# Designing a nanobody against a DUF1905 domain protein

The target, a DUF1905 domain-containing protein from Actinomycetota: MSAVYSFDSELWEWTSKTSWFFLDVPESDADDIEERFGRSAAGFGSVRVEVTIGSSTWQTSIFPSKEKETYVLPVKKAIRTAEQLVAGSVARVELTVIID

The starting nanobody, which serves as the binder: QVQLVESGGGLVQAGGSLRLACIASGRIDESYTMAWFRQAPGKEREFVAAILQLLGLTYYGESVKGRFTISRDNAKNTVYLQMNRLKPEDTAVYFCAAVSMYGRVSGKEKDFAFWGQGTQVTVSS

A model of the two together, with the target as the first chain:
């Protein structure tokens, strides 16, 4: 049975050579994910997920972030364009952990 | 096509150090996870180290923890592997590999999309 998490999160921008965009997983959801799936997580502590925002559903990974003290979810440009998301946008996220 | 070019391999005495470099070109940018694998003769390719560049996350195989350090020079689009306290069992061809952070990201060989040609490291006793 897959674990499903639903939450609102504000898209934030991180700039290096170019701009990258992330959503934070709320700490309570991240703690639950870590406890239930952390030992079987893919390399680098990542957790494979299926994400739905608006009409978009895709597969990606969430990554632990020491700075944010939670998992962060990278949001590629195709999704941001389709869902009209910019930094500061609040997205309703449906996140399903994928168990291989 | 994307290219990963390794350099810095060679012959070194046990206890010595080497620094490998992997120069990336094409569409491989800071959003890629970069990794080193190695293969000794007659053995399977073994995960050595990886860096998820954008988030600064590093990971090491058990046999190299505490001795090897992976790092990146963003200005040169280059990833380094500093290998200290080398042992004869570190002798292998070392390969650079890359995969997008948006794809499946793991320490498993099969999940890496791009590979270099390898550089030989030989550690004499």
């Amino acid at each position: 049975m897959s674990a499903v998490y639903s939450f609102d999160s504000e898209l934030w921008e991180w700039t290096s050579k170019t701009s990258w965009f992330f959503l934070d997983v709320p700490e309570s959801d991240a703690d639950d994910i870590e406890e239930r799936f952390g030992r079987s997580a893919a390399g680098f502590g990542s957790v494979r997920v299926e994400v739905t925002i608006g009409s978009s559903t895709w597969q990606t990974s969430i990554f632990p972030s020491k700075e944010k003290e939670t998992y962060v979810l990278p949001v590629k440009k195709a999704i941001r364009t389709a869902e009209q998301l910019v930094a500061g946008s609040v997205a309703r996220v449906e996140l399903t952990v994928i168990i291989d | 096509q994307v290219q990963l070019v390794e350099s810095g391999g060679g012959l070194v005495q046990a206890g010595g150090s080497l620094r490998l470099a992997c120069i990336a070109s094409g569409r491989i940018d800071e959003s890629y996870t970069m990794a080193w694998f190695r293969q000794a003769p007659g053995k399977e390719r073994e995960f050595v180290a990886a860096i998820l560049q954008l988030l600064g996350l590093t990971y090491y195989g058990e046999s190299v923890k505490g001795r090897f350090t992976i790092s990146r020079d963003n200005a040169k689009n280059t990833v380094y592997l500093q290998m200290n306290r080398l042992k004869p069992e570190d002798t292998a061809v070392y390969f650079c590999a890359a995969v997008s952070m948006y794809g499946r990201v793991s320490g498993k060989e099969k999940d890496f999309a791009f590979w270099g040609q390898g550089t030989q490291v030989t550690v004499s006793s």

The site lies across several target strands and their neighboring loops. It includes the aromatic Trp14, Trp20, Phe22, Phe44 and Phe63, along with Pro74 and the charged Arg48, Lys76 and Asp100. All three of the nanobody's binding loops (CDR1, CDR2 and CDR3) reach it, as does part of its framework. Numbering is sequential along each chain and follows no antibody scheme.

All structures and binding effects here are computed, and none has been tested experimentally. Each design adds one mutation to the running best, initially the starting nanobody, and is compared with it.

## Leucine 54 to arginine

Problem. The binder's Leu54, in CDR2, rests against the target's Trp14, Trp20 and Phe22. What happens with arginine here?

Solution. Predicted binding is greatly reduced, and no reliable bound arrangement emerges. A long, charged side chain probably suits this aromatic cluster less well than compact, nonpolar leucine.

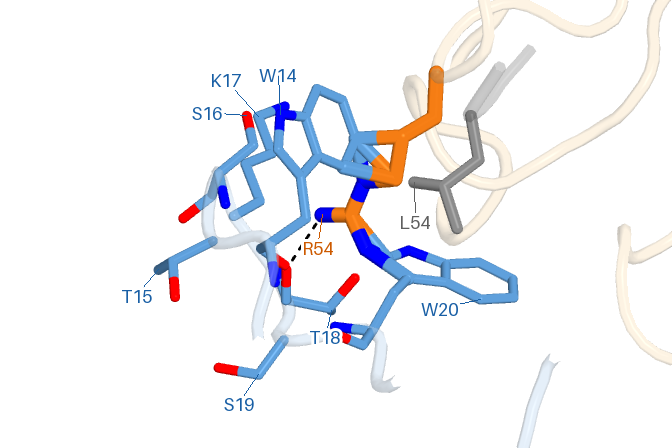
Leucine 54 to arginine near the target's Trp14 and Trp20, with the old side chain gray, the new one orange and target residues blue. The close-ups each come from a single predicted structure, whose polar contacts are dashed; the text follows the consensus of the predictions, so the two can differ.

## Methionine 101 to tryptophan

Problem. In CDR3, the binder's Met101 touches the target's Trp20 and Pro74. How does tryptophan compare?

Solution. The mutation is predicted to be very harmful, leaving the complex uncertain. Methionine can bend to fit between its neighbors, which a rigid double ring may be unable to do.

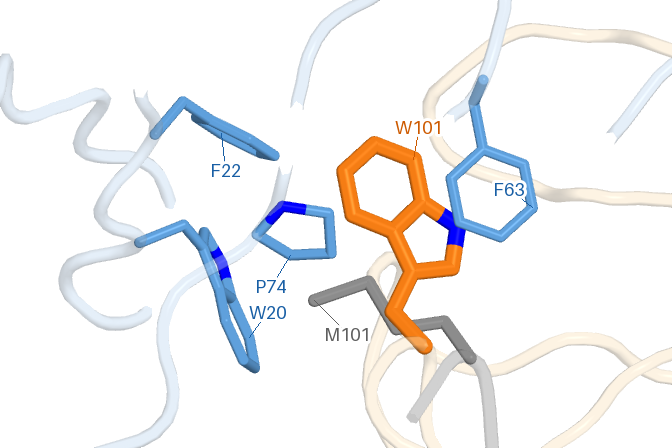
Methionine 101 to tryptophan, with the target's Trp20, Phe63 and Pro74.

## Glutamate 30 to tyrosine

Problem. The binder's Glu30, in CDR1, hydrogen-bonds to the target's Ser16, Trp20 and Lys17 backbone, and lies against the latter two residues. What does tyrosine do?

Solution. Predicted binding is reduced, with no dependable placement of the binder. Tyrosine's single hydroxyl is probably a poor substitute for a carboxylate that accepts several hydrogen bonds.

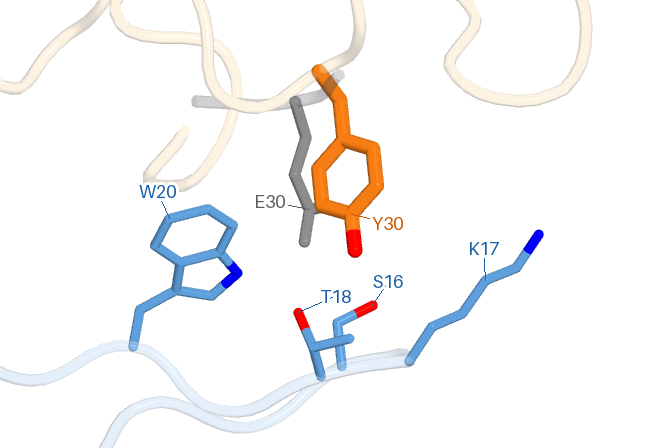
Glutamate 30 to tyrosine, with the target's Ser16, Lys17 and Trp20.

## Tyrosine 102 to lysine

Problem. The binder's Tyr102, in CDR3, lies against the target's Pro74 and Lys76. What follows a change to lysine?

Solution. Predicted binding is sharply reduced, and the binding geometry is unresolved. Lysine lacks a flat ring and could bring its positive charge near the target's Lys76, so both shape and charge may count against it.

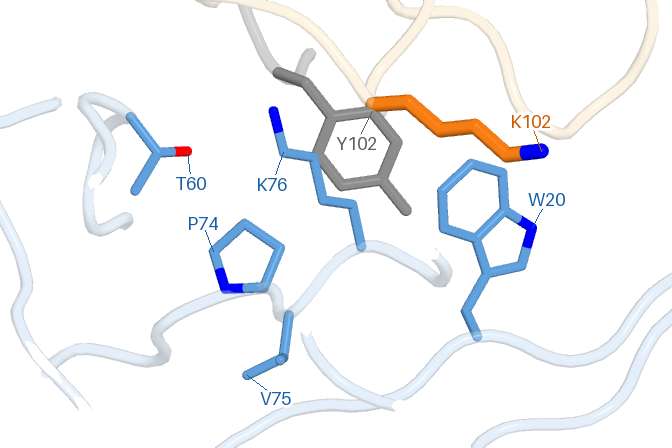
Tyrosine 102 to lysine, with the target's Pro74 and Lys76.

## Leucine 54 to phenylalanine

Problem. How does phenylalanine fare in place of the binder's Leu54, among the target's Trp14, Trp20 and Phe22?

Solution. It is predicted to be harmful. The ring keeps contact with the target's Trp14 and Phe22 but loses Trp20. Both side chains are nonpolar, which suggests that leucine's size and shape matter too.

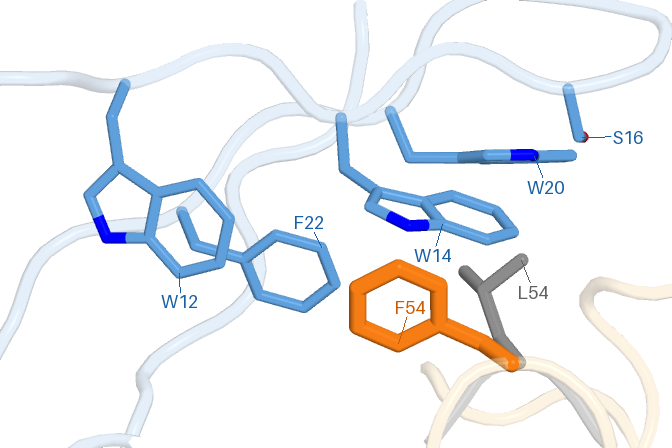
Leucine 54 to phenylalanine, with the target's Trp14, Trp20 and Phe22.

## Aspartate 29 to tryptophan

Problem. The binder's Asp29, in CDR1, only grazes the target's Trp20. What is the effect of tryptophan here?

Solution. Predicted binding is reduced, and no convincing complex forms. So faint an original contact does not explain the loss, though the added bulk might disturb the loop.

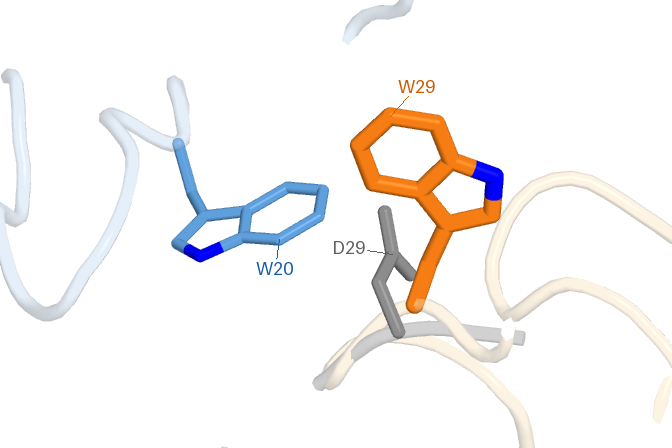
Aspartate 29 to tryptophan, with the target's Trp20.

## Serine 31 to proline

Problem. Also in CDR1, the binder's Ser31 sits against the target's Trp20. What does proline change?

Solution. The mutation is predicted to be harmful. Proline still touches the target's Trp20, and binder residues 106 to 108 gain contacts with the target's Ala42. However, the binder's Glu30 loses its hydrogen bonds to the target's Ser16 and Lys17. Proline's constrained backbone may pull this neighbor out of position.

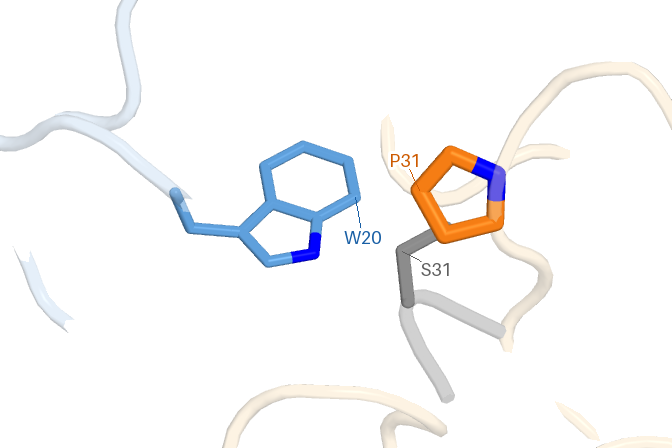
Serine 31 to proline, with the target's Trp20.

## Serine 31 to tyrosine

Problem. What if the binder's Ser31, beside the target's Trp20, becomes tyrosine?

Solution. Predicted binding is greatly reduced, and the binder cannot be placed with confidence. There may be too little room for a ring. Taken with proline, this suggests that the position favors a small residue with an ordinary backbone.

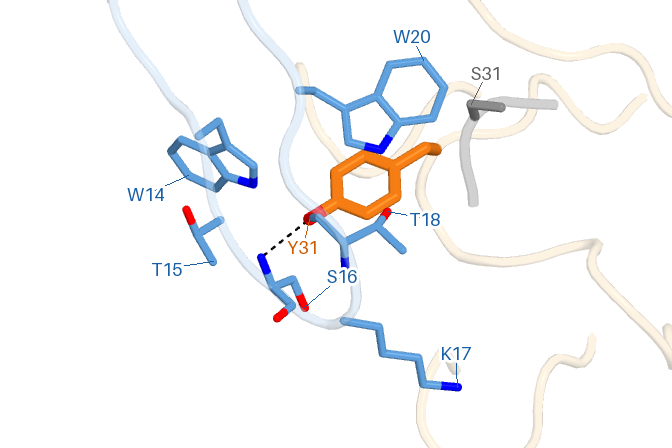
Serine 31 to tyrosine, with the target's Ser16, Lys17 and Trp20.

## Methionine 101 to tyrosine

Problem. How does tyrosine serve in place of the binder's Met101, against the target's Trp20 and Pro74?

Solution. It is predicted to be very harmful, without a trustworthy bound structure. Tyrosine and tryptophan fare alike, consistent with a space that suits a slender, flexible chain.

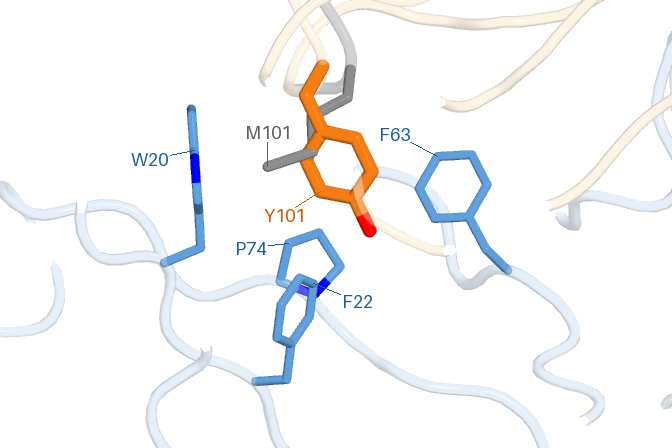
Methionine 101 to tyrosine, with the target's Trp20, Phe63 and Pro74.

## Leucine 54 to tyrosine

Problem. The binder's Leu54 still meets the target's Trp14, Trp20 and Phe22. What does tyrosine do there?

Solution. Predicted binding is much reduced, and the arrangement is uncertain. The loss exceeds that with phenylalanine, so the hydroxyl may add a cost in bulk or buried polarity.

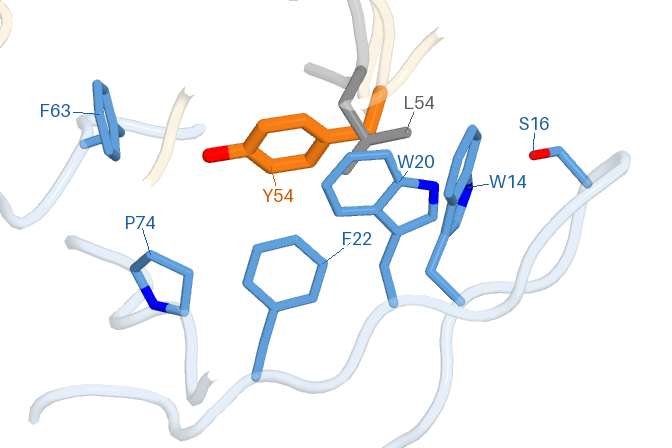
Leucine 54 to tyrosine, with the target's Trp14, Trp20 and Phe22.

## Glycine 103 to tyrosine

Problem. The binder's Gly103, in CDR3, makes a backbone hydrogen bond to the target's Arg48. What comes of substituting tyrosine?

Solution. Predicted binding is reduced. The bond disappears, and tyrosine only brushes the target's Arg48 and Ser61. The binder's Arg104 now leans on Arg48, while its Leu55 and Leu57 lose the target's Phe22 and Pro64, respectively. The large ring probably displaces the binder while adding little contact.

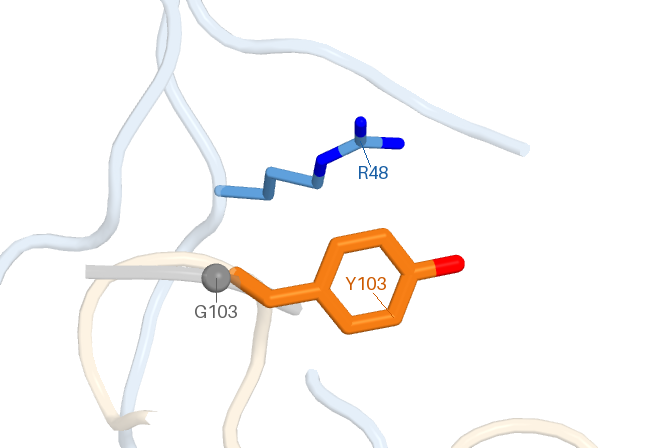
Glycine 103 to tyrosine, with the target's Arg48.

## Tyrosine 102 to glutamine

Problem. What happens when glutamine replaces the binder's Tyr102 against the target's Pro74 and Lys76?

Solution. The mutation is predicted to be very harmful, and no clear binding mode remains. Glutamine is neutral, so charge repulsion cannot be the whole story at this position. The missing ring is the likelier common cause.

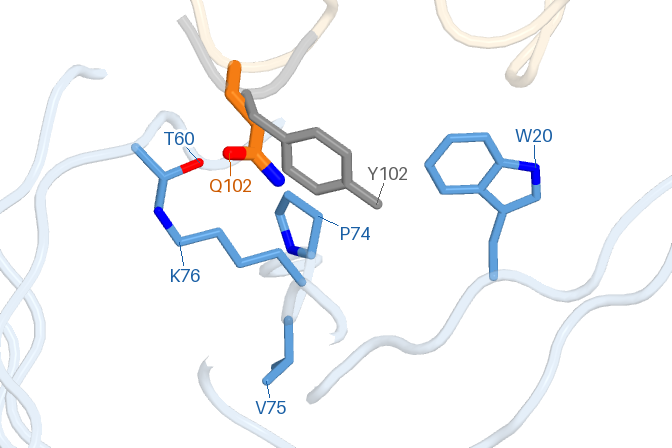
Tyrosine 102 to glutamine, with the target's Pro74 and Lys76.

## Arginine 104 to threonine

Problem. The binder's Arg104, in CDR3, forms a salt bridge with the target's Asp100 and lies near the target's like-charged Arg48. What does threonine do?

Solution. Predicted binding is improved, and this design becomes the running best. Threonine nestles against the target's Arg48. The binder's Leu52 and Leu57 gain the target's Phe44, and Leu57 also reaches Phe63, although the binder's Glu30 loses some contacts. Relief from repulsion, together with closer packing, probably outweighs the lost salt bridge.

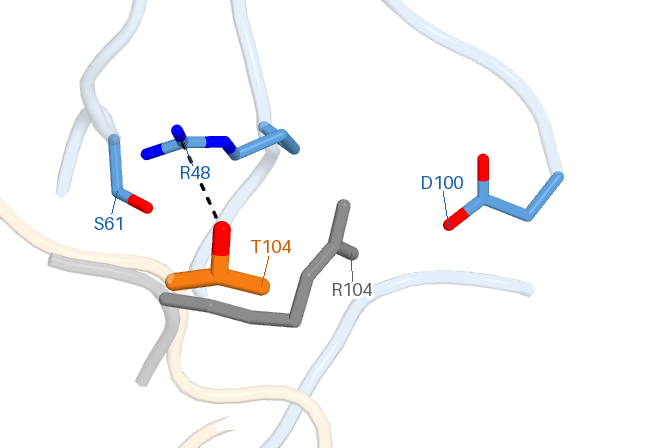
Arginine 104 to threonine, with the target's Arg48, Ser61 and Asp100.

## Tyrosine 102 to valine

Problem. With Thr104 carried forward, the binder's Tyr102 still touches the target's Pro74 and Lys76. How does valine compare?

Solution. Predicted binding is greatly reduced. The binder shifts, trading several contacts, and valine meets the target's Trp20 instead. It is probably too short to cover the surface that the ring does.

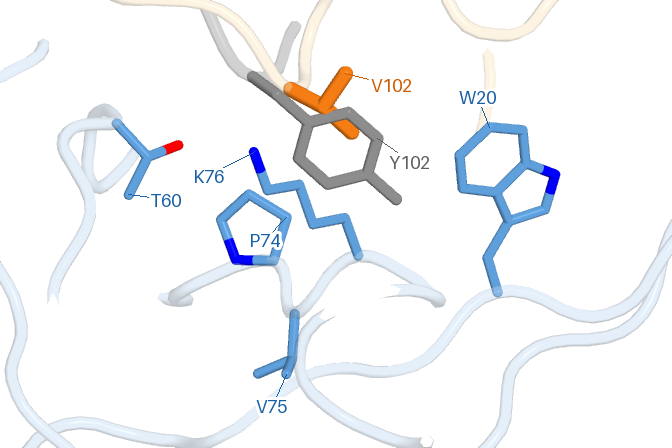
Tyrosine 102 to valine, with the target's Trp20, Pro74 and Lys76.

## Alanine 50 to aspartate

Problem. The binder's Ala50, in CDR2, contacts the target's Phe44. What is the effect of aspartate?

Solution. The mutation is predicted to be harmless, with binding essentially unchanged, and it is not kept. Aspartate retains the contact, and the backbone of the binder's Gly103 gains a hydrogen bond to the target's Ser61. The position may be exposed enough to tolerate a charge.

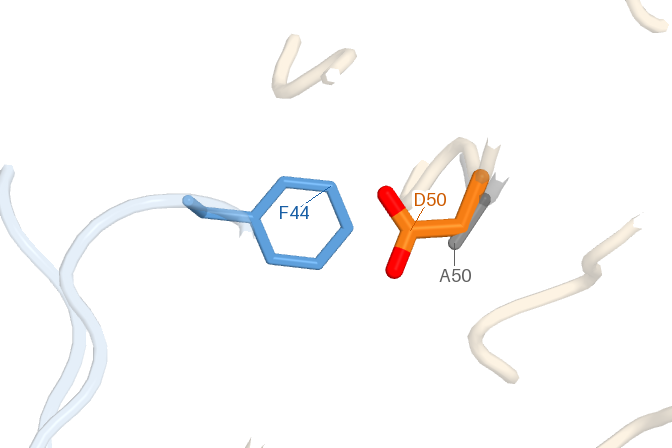
Alanine 50 to aspartate, with the target's Phe44.

## Tyrosine 102 to histidine

Problem. How does histidine perform in place of the binder's Tyr102, next to the target's Pro74 and Lys76?

Solution. Predicted binding is reduced, though less than with lysine, glutamine or valine. Histidine keeps both contacts and makes a backbone hydrogen bond to the target's Thr60. A flat ring seems to be what matters, with the larger one fitting better.

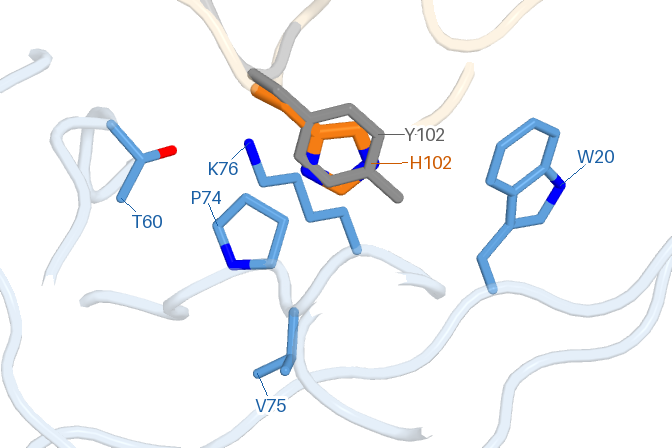
Tyrosine 102 to histidine, with the target's Thr60, Pro74 and Lys76.

## Glycine 103 to alanine

Problem. In the running best, the binder's Gly103 makes only glancing contact with the target's Ser61. What does alanine change?

Solution. Predicted binding is greatly improved, making this the running best. Alanine's backbone hydrogen-bonds to the target's Ser61. The binder's Leu55 trades the target's Phe63 for Trp12 and Trp14, and its Phe47 takes over from Leu52 against the target's Phe44. A methyl group may steady the loop without the crowding inferred for tyrosine.

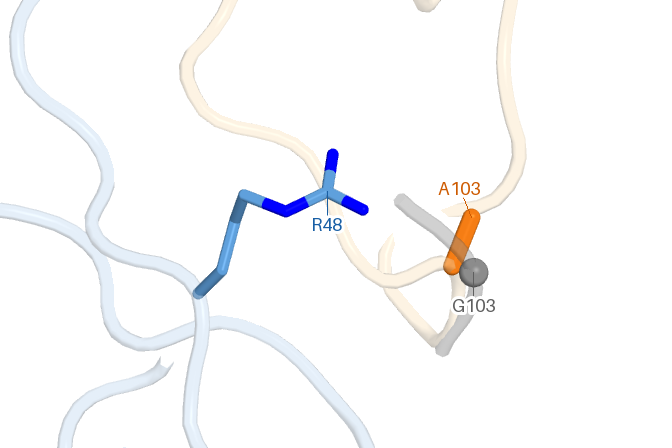
Glycine 103 to alanine, with the target's Arg48.

## Leucine 52 to isoleucine

Problem. The running best now carries Ala103 and Thr104. Its Leu52, in CDR2, rests on the target's Phe63. What does isoleucine do?

Solution. It is predicted to be very harmful. The contact with the target's Phe63 survives, but the binder's Leu55 loses the target's Trp12 and Trp14. Branching closer to the backbone may reshape CDR2 and draw Leu55 away.

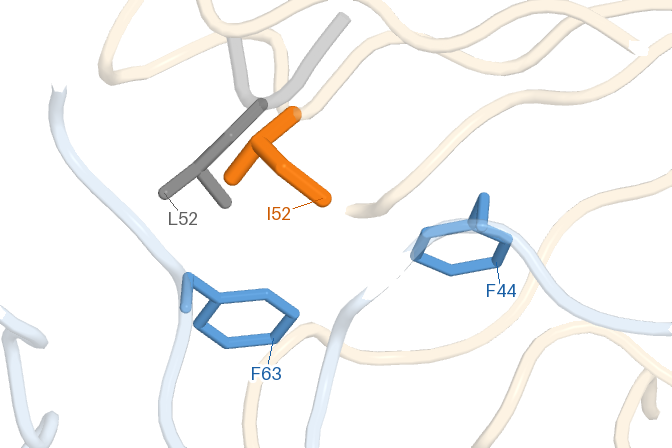
Leucine 52 to isoleucine, with the target's Phe44 and Phe63.

## Valine 105 to glycine

Problem. The binder's Val105, in CDR3, makes backbone hydrogen bonds to the target's Ser46 and Ser61. What follows a change to glycine?

Solution. The mutation is predicted to be helpful and is kept. Both bonds remain, joined by one to the backbone of the target's Val47. Elsewhere, the binder's Thr104 gains the target's Phe44, its Leu55 gains Val72, and its Tyr102 backbone switches from Thr60 to Ser61, while a few packing contacts are lost. Removing the side chain probably lets the loop lie closer to the target's strands.

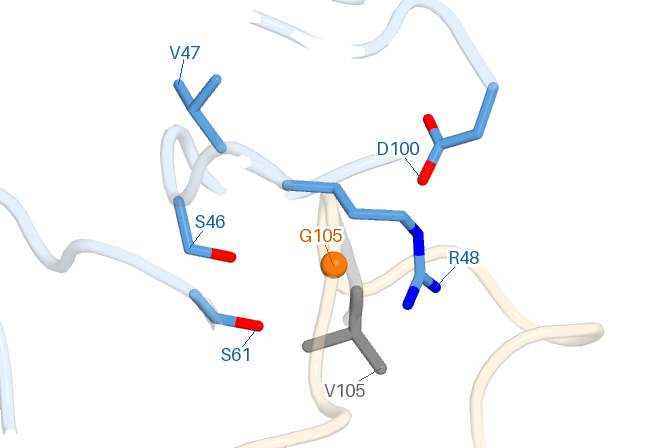
Valine 105 to glycine, with the target's Ser46, Val47 and Ser61.

## What this target wants from a binder

The best design overall combines glycine 103 to alanine, arginine 104 to threonine and valine 105 to glycine. Its predicted binding is greatly improved over the start, and its interface is modeled with confidence.

Its sequence: QVQLVESGGGLVQAGGSLRLACIASGRIDESYTMAWFRQAPGKEREFVAAILQLLGLTYYGESVKGRFTISRDNAKNTVYLQMNRLKPEDTAVYFCAAVSMYATGSGKEKDFAFWGQGTQVTVSS

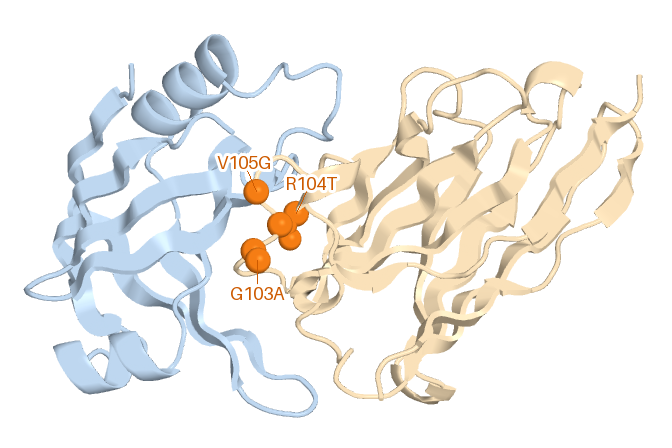
The final complex, with the target pale blue, the binder pale orange and the side chains that differ from the start as orange spheres.

The predictions favor small, uncharged residues at binder positions 103 to 105, where CDR3 makes backbone hydrogen bonds to the target's Ser46, Val47 and Ser61. Just before them, they favor flexible methionine at 101, against the target's Trp20, Phe22, Phe63 and Pro74, and tyrosine at 102, against Pro74 and Lys76.

In CDR2, the modeled interface relies on leucines at 52, 54 and 55 to meet the target's aromatic residues, although 55 is never varied. In CDR1, the predictions favor glutamate at 30 for hydrogen bonding and small serine at 31 beside the target's Trp20. Binder position 50 accepts either alanine or aspartate.

The predictions argue against large rings at binder positions 29, 30, 31, 54, 101 and 103, proline at 31, isoleucine at 52, arginine at 54 or 104, and loss of the ring at 102. Although this site is rich in aromatic residues, it appears to reward a close fit more than added aromatic bulk.